# Nanobody substitutions against the RQC P-site tRNA stabilizing factor

The target was the bacterial RQC P-site tRNA stabilizing factor.

Target sequence: MRLDLFLKISRLIKRRTLAKEYCEKGLVKVNGEVGKPGKKVREGDIIELETPEGYRKVEILKIPSGNVSKKEASSLYRILEERRWLE

Starting nanobody, numbered sequentially along the chain: QVQLQESGGGLVQPGGSLRLSCAASGFTSYKYFDSWVRQAPGEGREWVSSILYNTDFPYYADSVKGRFTIARDNVKNTLYLLMDSLKSDDTAVYYCARIILRVGEFSWGQGTQVTVSS

Structure prediction before any mutation:
């Protein structure tokens, strides 16, 4: 699955166009390397994401075959590290 | 280290407009977001808007999207927040902040009061 699509489907980033922007600006890493929007991701990959709200490091648990419910989206990954800039 | 100073707050009526400024002095050698954060009386801090260093790509909280505009003047080293269609819920102290991405360290201004009241 494309990195930008996974970020959107998992709701780690709300919109796919914003996910592409984050990747293009070097704010997303896959397994320690800057991930382009089209990079293929798979189960076990580690995503690091820097946003205006904070930092997240997640492990991909499941690659869905298509769109998922809001409830299911958070089950696609495990949070390994999270830091909010505020607080 | 960077020093941040807000200005431009005041009292406005609902539906009114206001422009906030944040003058920055000093230098930051790594990736950062310049941000606006607000705090209403008795509430926690709420992120409002950000812009990534060396870009003109803005980011907004859903509560202000379409009403507020963040901008940066690199010549004046100044961050702006243009606030339109102001509501009573926008009443808060507004802070500018610089967040250095690698380490997550903050530099904060002292804040400027915005009051929206009829």
């Amino acid at each position: 699955m494309r990195l930008d699509l996974f970020l959107k489907i998992s709701r780690l980033i709300k919109r796919r166009t914003l996910a592409k922007e984050y990747c293009e600006k070097g704010l997303v890493k896959v397994n320690g390397e800057v991930g382009k929007p089209g990079k293929k991701v798979r189960e076990g990959d580690i995503i690091e994401l820097e946003t205006p709200e904070g930092y997240r490091k997640v492990e991909i648990l499941k690659i869905p075959s298509g769109n998922v419910s809001k409830k299911e989206a958070s089950s696609l990954y495990r949070i390994l590290e999270e830091r909010r800039w505020l607080e | 280290q960077v020093q941040l100073q807000e200005s431009g707050g005041g009292l406005v009526q609902p539906g009114g407009s206001l422009r906030l400024s944040c003058a920055a002095s000093g230098f930051t050698s790594y990736k950062y977001f310049d941000s606006w954060v607000r705090q209403a009386p008795g509430e926690g801090r709420e992120w409002v808007s950000s812009i990534l260093y060396n870009t003109d790509f803005p980011y907004y909280a859903d509560s202000v999207k379409g009403r507020f505009t963040i901008a940066r003047d690199n010549v004046k080293n100044t961050l702006y927040l243009l606030m339109d269609s102001l509501k009573s819920d926008d009443t808060a102290v507004y802070y500018c902040a610089r967040i250095i991405l690698r380490v997550g360290e903050f530099s904060w201004g002292q804040g400027t009061q915005v009051t929206v009241s009829s």

All structures and binding outcomes here were computed, not measured.

## CDR contacts from target Leu18 to Leu86

Trial 1 changed the binder's phenylalanine 33 to glycine, tyrosine 59 to lysine, valine 103 to isoleucine and phenylalanine 106 to isoleucine. Phe33 had rested on target Thr51 and Pro52, Tyr59 on Leu18, Tyr22 and Pro52, and Phe106 on Trp85 and Leu86, while Val103 made a backbone hydrogen bond to target Arg83.

The variant showed reduced predicted binding, so the starting design remained the template for further substitutions. It could not be placed reliably on the target. Removing so much aromatic surface may have hurt, but no single substitution could be blamed.

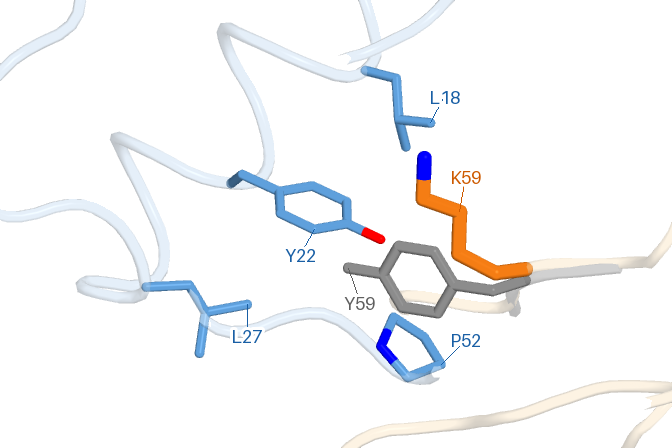
Tyrosine 59 to lysine, overlaid on the earlier pose near target Leu18, Tyr22 and Pro52, with the old side chain gray, the new one orange and target residues blue. Here and below, any dashes link polar atoms that lie close in one sampled model; only those that persist from model to model count as bonds in the text.

Trial 2 changed phenylalanine 106 to valine in CDR3, where the ring had touched target Trp85 and Leu86. The computed call was better, and the variant became the template. Val106 kept only the Trp85 contact, while framework Trp47 gained one with target Leu86. The smaller hydrophobic side chain may have let the framework settle against the target.

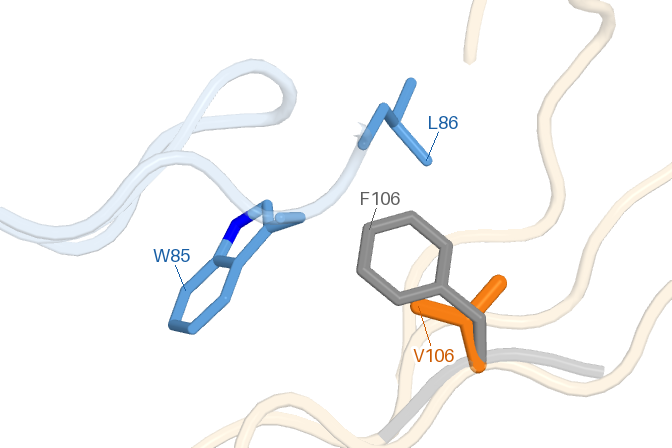
Phenylalanine 106 to valine, beside target Trp85 and Leu86.

Trial 3 changed leucine 101 to tyrosine, at a CDR3 position lying against target Glu50 and Trp85. This binder was predicted to be far looser than the template and was dropped. No dependable bound arrangement emerged, perhaps because the site could not accommodate a long, rigid ring.

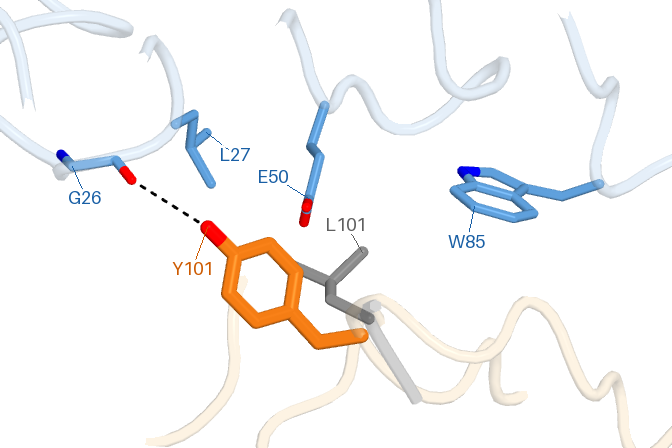
Leucine 101 to tyrosine, with target Gly26, Leu27, Glu50 and Trp85.

## CDR2, CDR1 and the target helix around Tyr22

Trial 4 changed tyrosine 59 to arginine in CDR2, where the tyrosine had met target Leu18, Tyr22 and Pro52. Predicted affinity was classed as improved, and Arg59 entered the template.

Arginine kept the Leu18 and Pro52 contacts, and binder Phe57 took over Tyr22. New hydrogen bonds joined binder Lys31 to the backbone of target Lys25, and the backbone of binder Gly104 to target Arg83. Binder Asp62 lost its salt bridge to target Lys14, and Leu101 left target Trp85. The gain probably reflected this wider rearrangement, since arginine found no new partner itself.

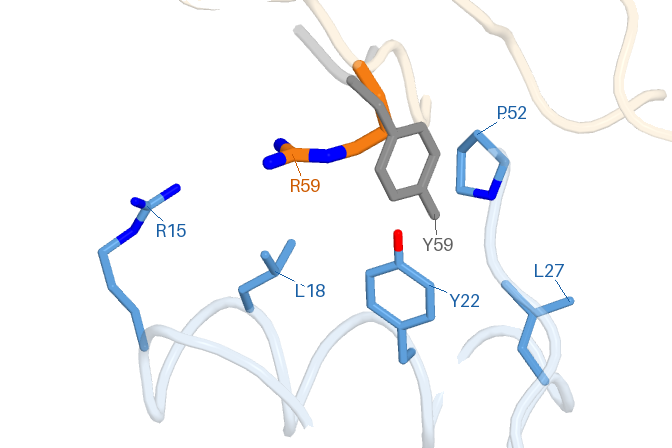
Tyrosine 59 to arginine, among target Arg15, Leu18, Tyr22 and Pro52.

Trial 5 changed tyrosine 30 to leucine, at a CDR1 position with no lasting target contact. The variant showed essentially unchanged predicted binding and was not kept. Leucine did not engage the target either, which likely explained the indifference.

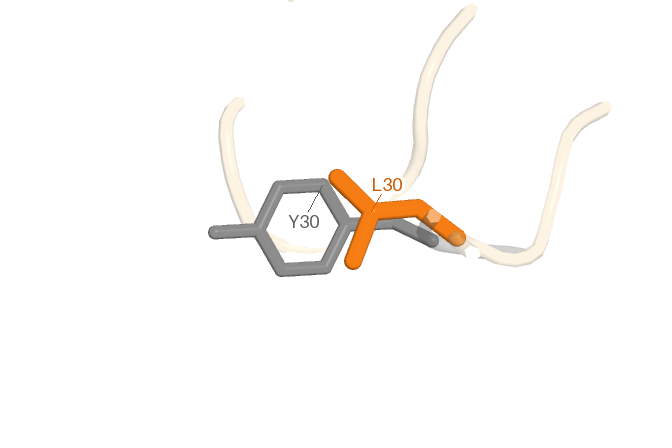
Tyrosine 30 to leucine, with no target residue near enough to draw.

Trial 6 changed arginine 59 to histidine, replacing a side chain that lay on target Leu18 and Pro52. The computed call was no real difference, so Arg59 stayed. Histidine touched Pro52 and both packed against and hydrogen-bonded to target Tyr22, but left Leu18, and framework Val37 lost target Leu86. The gains and losses may have cancelled.

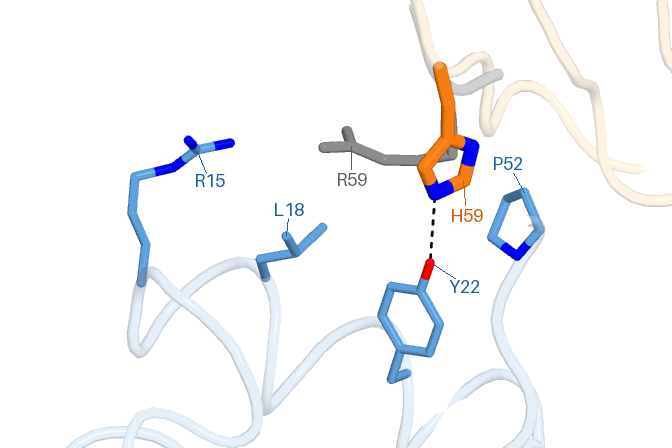
Arginine 59 to histidine, near target Arg15, Leu18, Tyr22 and Pro52.

## The loops facing target Arg83, Glu50 and Lys25

Trial 7 changed glycine 104 to tryptophan in CDR3, where the glycine backbone had bonded to target Arg83. Modelled binding was on par with the template, which kept glycine. Tryptophan hydrogen-bonded to target Glu50 and lay against Tyr55, Arg83 and Trp85, without the original backbone bond. The extra surface may only have offset that loss and the cost of fitting a bulky residue.

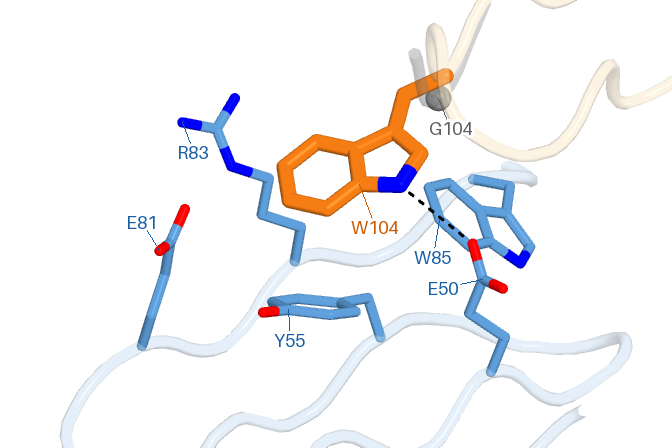
Glycine 104 to tryptophan, with target Glu50, Tyr55, Arg83 and Trp85.

Trial 8 changed serine 29 to phenylalanine and lysine 31 to arginine in CDR1, tyrosine 53 to aspartate in CDR2, and valine 103 to isoleucine in CDR3. Lys31 had bonded to the backbone of target Lys25, Val103 now only grazed target Arg83, and the others had no persistent partner. Predicted affinity was classed as improved, and all four substitutions entered the template.

Arg31 kept the hydrogen bond, Ile103 still grazed Arg83, and Phe29 and Asp53 stayed unengaged, while binder Thr55 lost contact with target Lys25. These contacts did not explain the gain, and no substitution could be credited alone.

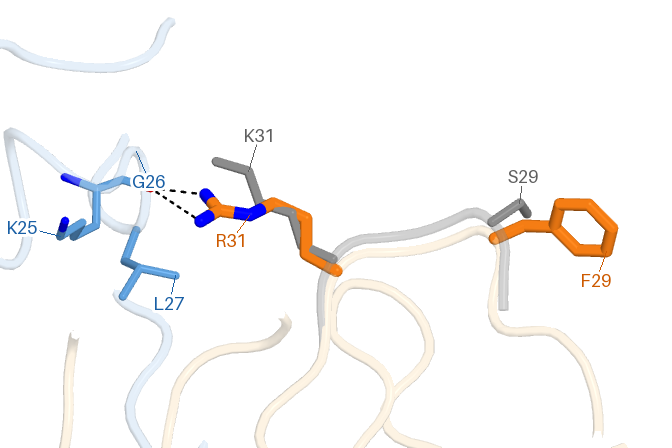
Lysine 31 to arginine and serine 29 to phenylalanine, with target Lys25, Gly26 and Leu27.

Trial 9 changed leucine 101 to tyrosine on this newer template, where the leucine touched only target Glu50. The variant showed greatly reduced predicted binding and was set aside. Tyrosine reached target Leu27 as well as Glu50, but the backbone hydrogen bonds from binder Arg102 to Glu50 and from Gly104 to target Arg83 disappeared. The larger ring probably displaced the adjoining stretch of CDR3.

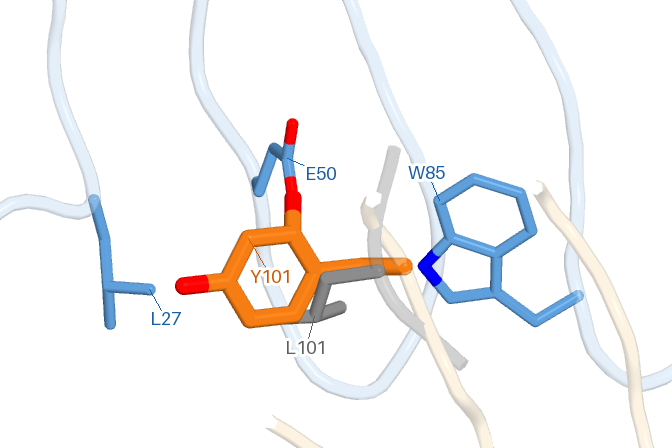
Leucine 101 to tyrosine, beside target Leu27, Glu50 and Trp85.

Trial 10 changed the binder's arginine 31 to lysine, leucine 52 to tyrosine, phenylalanine 57 to valine and isoleucine 103 to proline. Arg31 had bonded to the target Lys25 backbone, and Ile103 had brushed target Arg83. In CDR2, Leu52 and Phe57 had both covered target Lys25 and Leu27, with Phe57 also reaching Leu18, Glu21 and Tyr22.

The computed call was far worse, and the template stood. The complex was too uncertain for contacts to be read. Shrinking Phe57 was a plausible cause, but crowding at position 52 or a proline constraint on CDR3 could also have contributed.

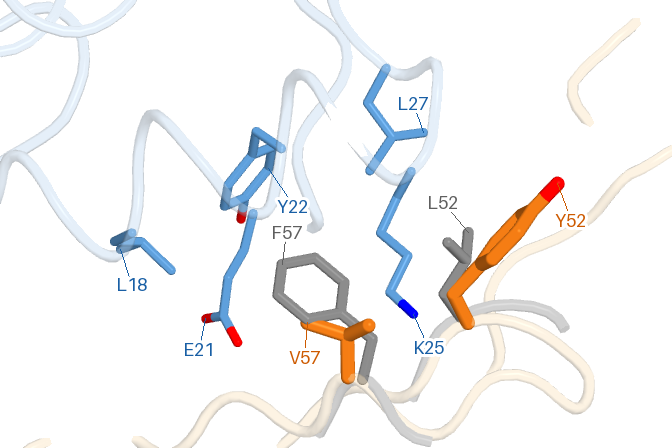
Phenylalanine 57 to valine and leucine 52 to tyrosine, overlaid on the earlier pose by target Leu18, Glu21, Tyr22, Lys25 and Leu27.

Trial 11 changed arginine 31 to tyrosine, replacing the CDR1 side chain that bonded to the target Lys25 backbone. The binder was expected to be far looser than the template and was not retained. It had no trustworthy placement. A stiff ring probably could not reach the backbone carbonyl as flexible, positively charged lysine and arginine had.

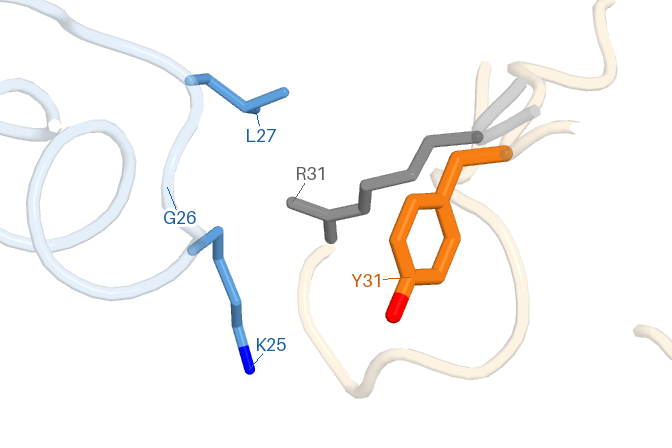
Arginine 31 to tyrosine, overlaid on the earlier pose near target Lys25, Gly26 and Leu27.

## CDR3 near target Trp85 and CDR1 near Lys25

Trial 12 changed isoleucine 99 to valine, at a CDR3 position resting on target Trp85. Predicted affinity was classed as essentially unaltered, and Ile99 stayed. Valine touched both Trp85 and Leu86, binder Phe33 reached target Leu27, and framework Arg45 hydrogen-bonded to the backbone of target Glu87. A slightly smaller branched side chain apparently served equally well, with no net benefit from the added contacts.

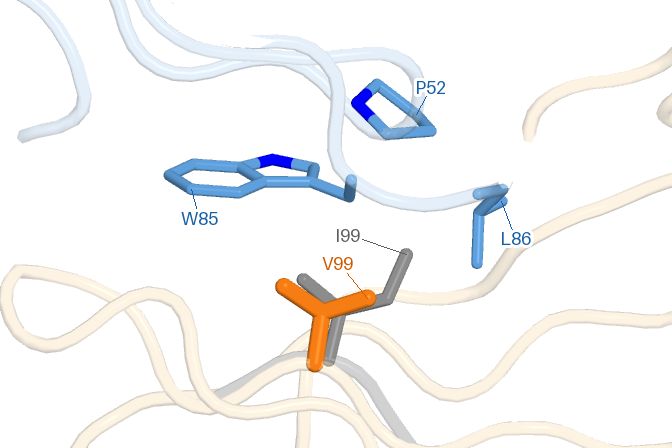
Isoleucine 99 to valine, with target Pro52, Trp85 and Leu86.

Trial 13 changed the binder's arginine 31 to glutamine, arginine 59 to isoleucine, isoleucine 99 to tryptophan and isoleucine 103 to threonine. Arg31 had bonded to the target Lys25 backbone, and Arg59 had lain on target Leu18 and Pro52, near the similarly charged Arg15. Ile99 had met target Trp85, and Ile103 had skimmed Arg83. The variant showed greatly reduced predicted binding and was dropped.

Gln31 and Thr103 held no stable contacts, Ile59 touched target Tyr22 and Pro52, and Trp99 spread over target Thr51, Pro52, Gly54 and Trp85. Binder Arg102 and Gly104 lost their backbone bonds. Losing the CDR1 link and crowding CDR3 were both plausible causes, but could not be separated.

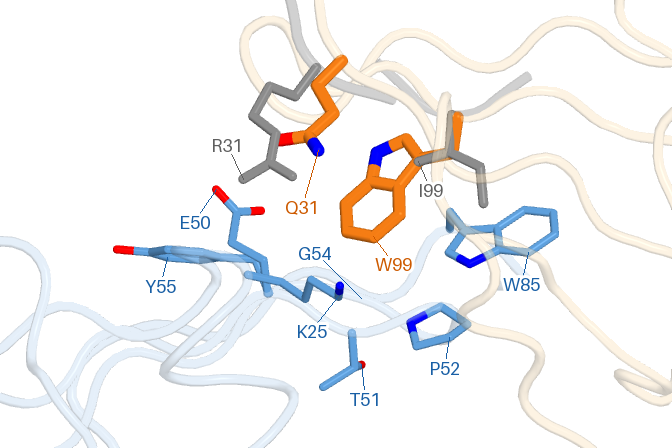
Isoleucine 99 to tryptophan and arginine 31 to glutamine, with target Lys25, Thr51, Pro52, Gly54 and Trp85.

Trial 14 changed glycine 104 to methionine, at the CDR3 backbone link to target Arg83. The computed call was no real difference, and glycine remained. Methionine kept that link and added packing against target Tyr55 and Trp85, while binder Arg102 lost its bond to target Glu50. As with tryptophan, there seemed to be room for bulk but little to gain.

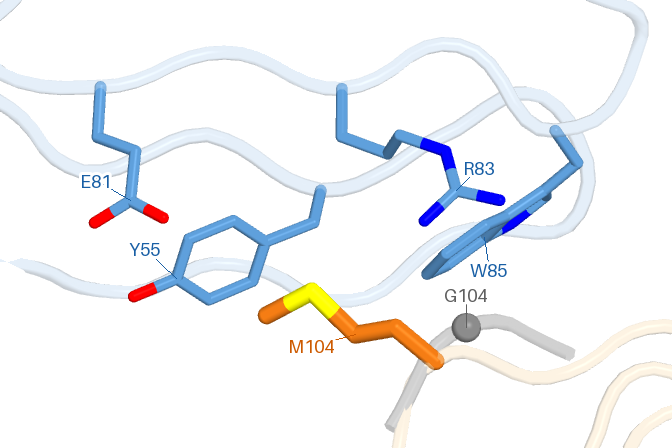
Glycine 104 to methionine, near target Tyr55, Glu81, Arg83 and Trp85.

Trial 15 changed arginine 31 to tryptophan, at the CDR1 hydrogen bond to the target Lys25 backbone. The binder was predicted to be far looser than the template, so Arg31 stayed. No reliable complex was obtained. Tryptophan, like tyrosine, can donate a hydrogen bond, which suggested that flexibility, reach or positive charge also mattered here.

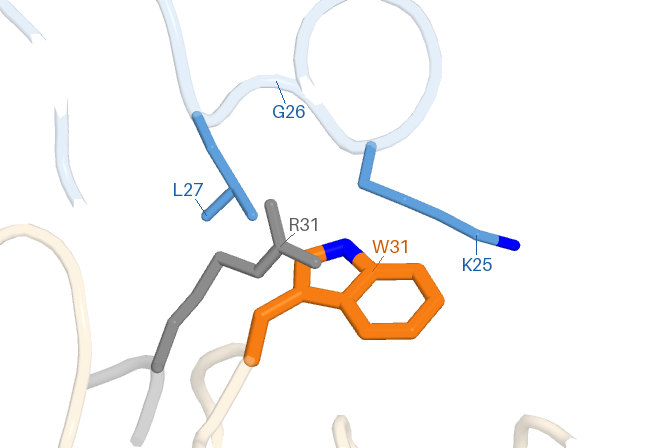
Arginine 31 to tryptophan, overlaid on the earlier pose beside target Lys25, Gly26 and Leu27.

Trial 16 changed isoleucine 103 to asparagine, where CDR3 had made only glancing contact with target Arg83. Predicted affinity was classed as essentially unaltered, and the template was kept. Asn103 made a backbone hydrogen bond to Arg83 and binder Leu101 regained target Trp85, but Arg102 lost its bond to target Glu50. The loop seemed to trade one attachment for another.

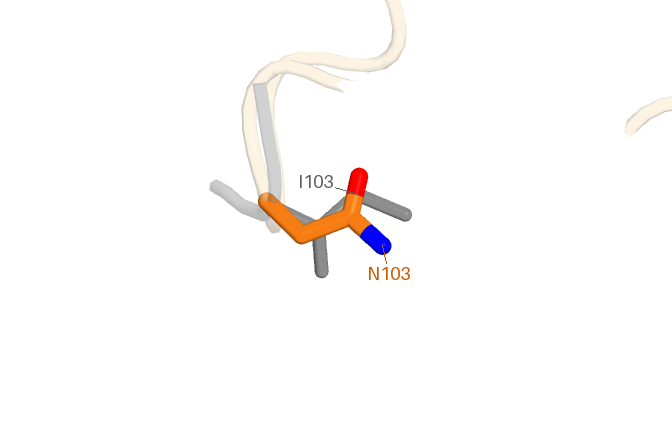
Isoleucine 103 to asparagine, with no target residue close enough to show.

Trial 17 changed leucine 101 to valine, shortening the CDR3 side chain that lay against target Glu50. The variant showed reduced predicted binding and was not adopted. Valine still touched Glu50 and binder Phe33 gained target Leu27, but Gly104 lost its bond to target Arg83. Taken with the tyrosine results, this suggested that leucine's size and shape helped seat the loop.

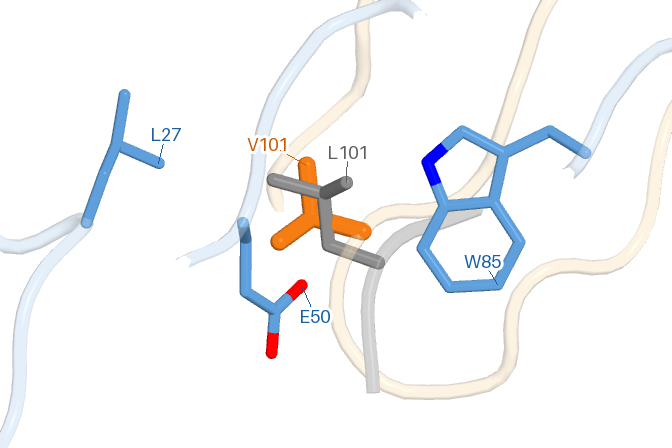
Leucine 101 to valine, beside target Leu27, Glu50 and Trp85.

## The whole interface

The best design was the template from trial 8, carrying Phe29, Arg31, Asp53, Arg59, Ile103 and Val106. It was predicted to bind far better than the start, although confidence in its modelled interface was moderate.

Final sequence: QVQLQESGGGLVQPGGSLRLSCAASGFTFYRYFDSWVRQAPGEGREWVSSILDNTDFPRYADSVKGRFTIARDNVKNTLYLLMDSLKSDDTAVYYCARIILRIGEVSWGQGTQVTVSS

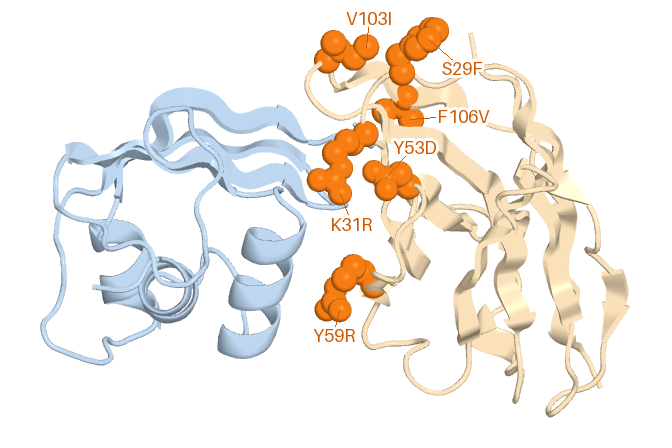
The final complex, with the target pale blue, the binder pale orange and side chains that differ from the start as orange spheres.

The predictions favored a largely hydrophobic binder face. Leu52 and Phe57 covered the target from Leu18 to Leu27, while Phe33, Trp47 and Ser50 met target Pro52. Val37, Trp47, Ile99, Val106 and Trp108 gathered around target Trp85 and Leu86. Most of these were never varied alone, so their importance was inferred from contacts.

The clearest preferences were for a long, flexible, positive donor at binder position 31, facing the target Lys25 backbone, and for leucine at 101, against target Glu50. Valine was favored over phenylalanine at 106, and isoleucine or valine suited 99. At 59, arginine outperformed tyrosine and histidine matched arginine. Positions 30, 103 and 104 tolerated the single substitutions tried, without gain.

The predictions disfavored aromatic rings at 31, tyrosine or valine at 101, and combinations that removed Phe33 or Phe57 or put tryptophan at 99. Added contacts alone did not reliably improve predicted binding, which seemed to depend more on side chains that let the loops sit well together.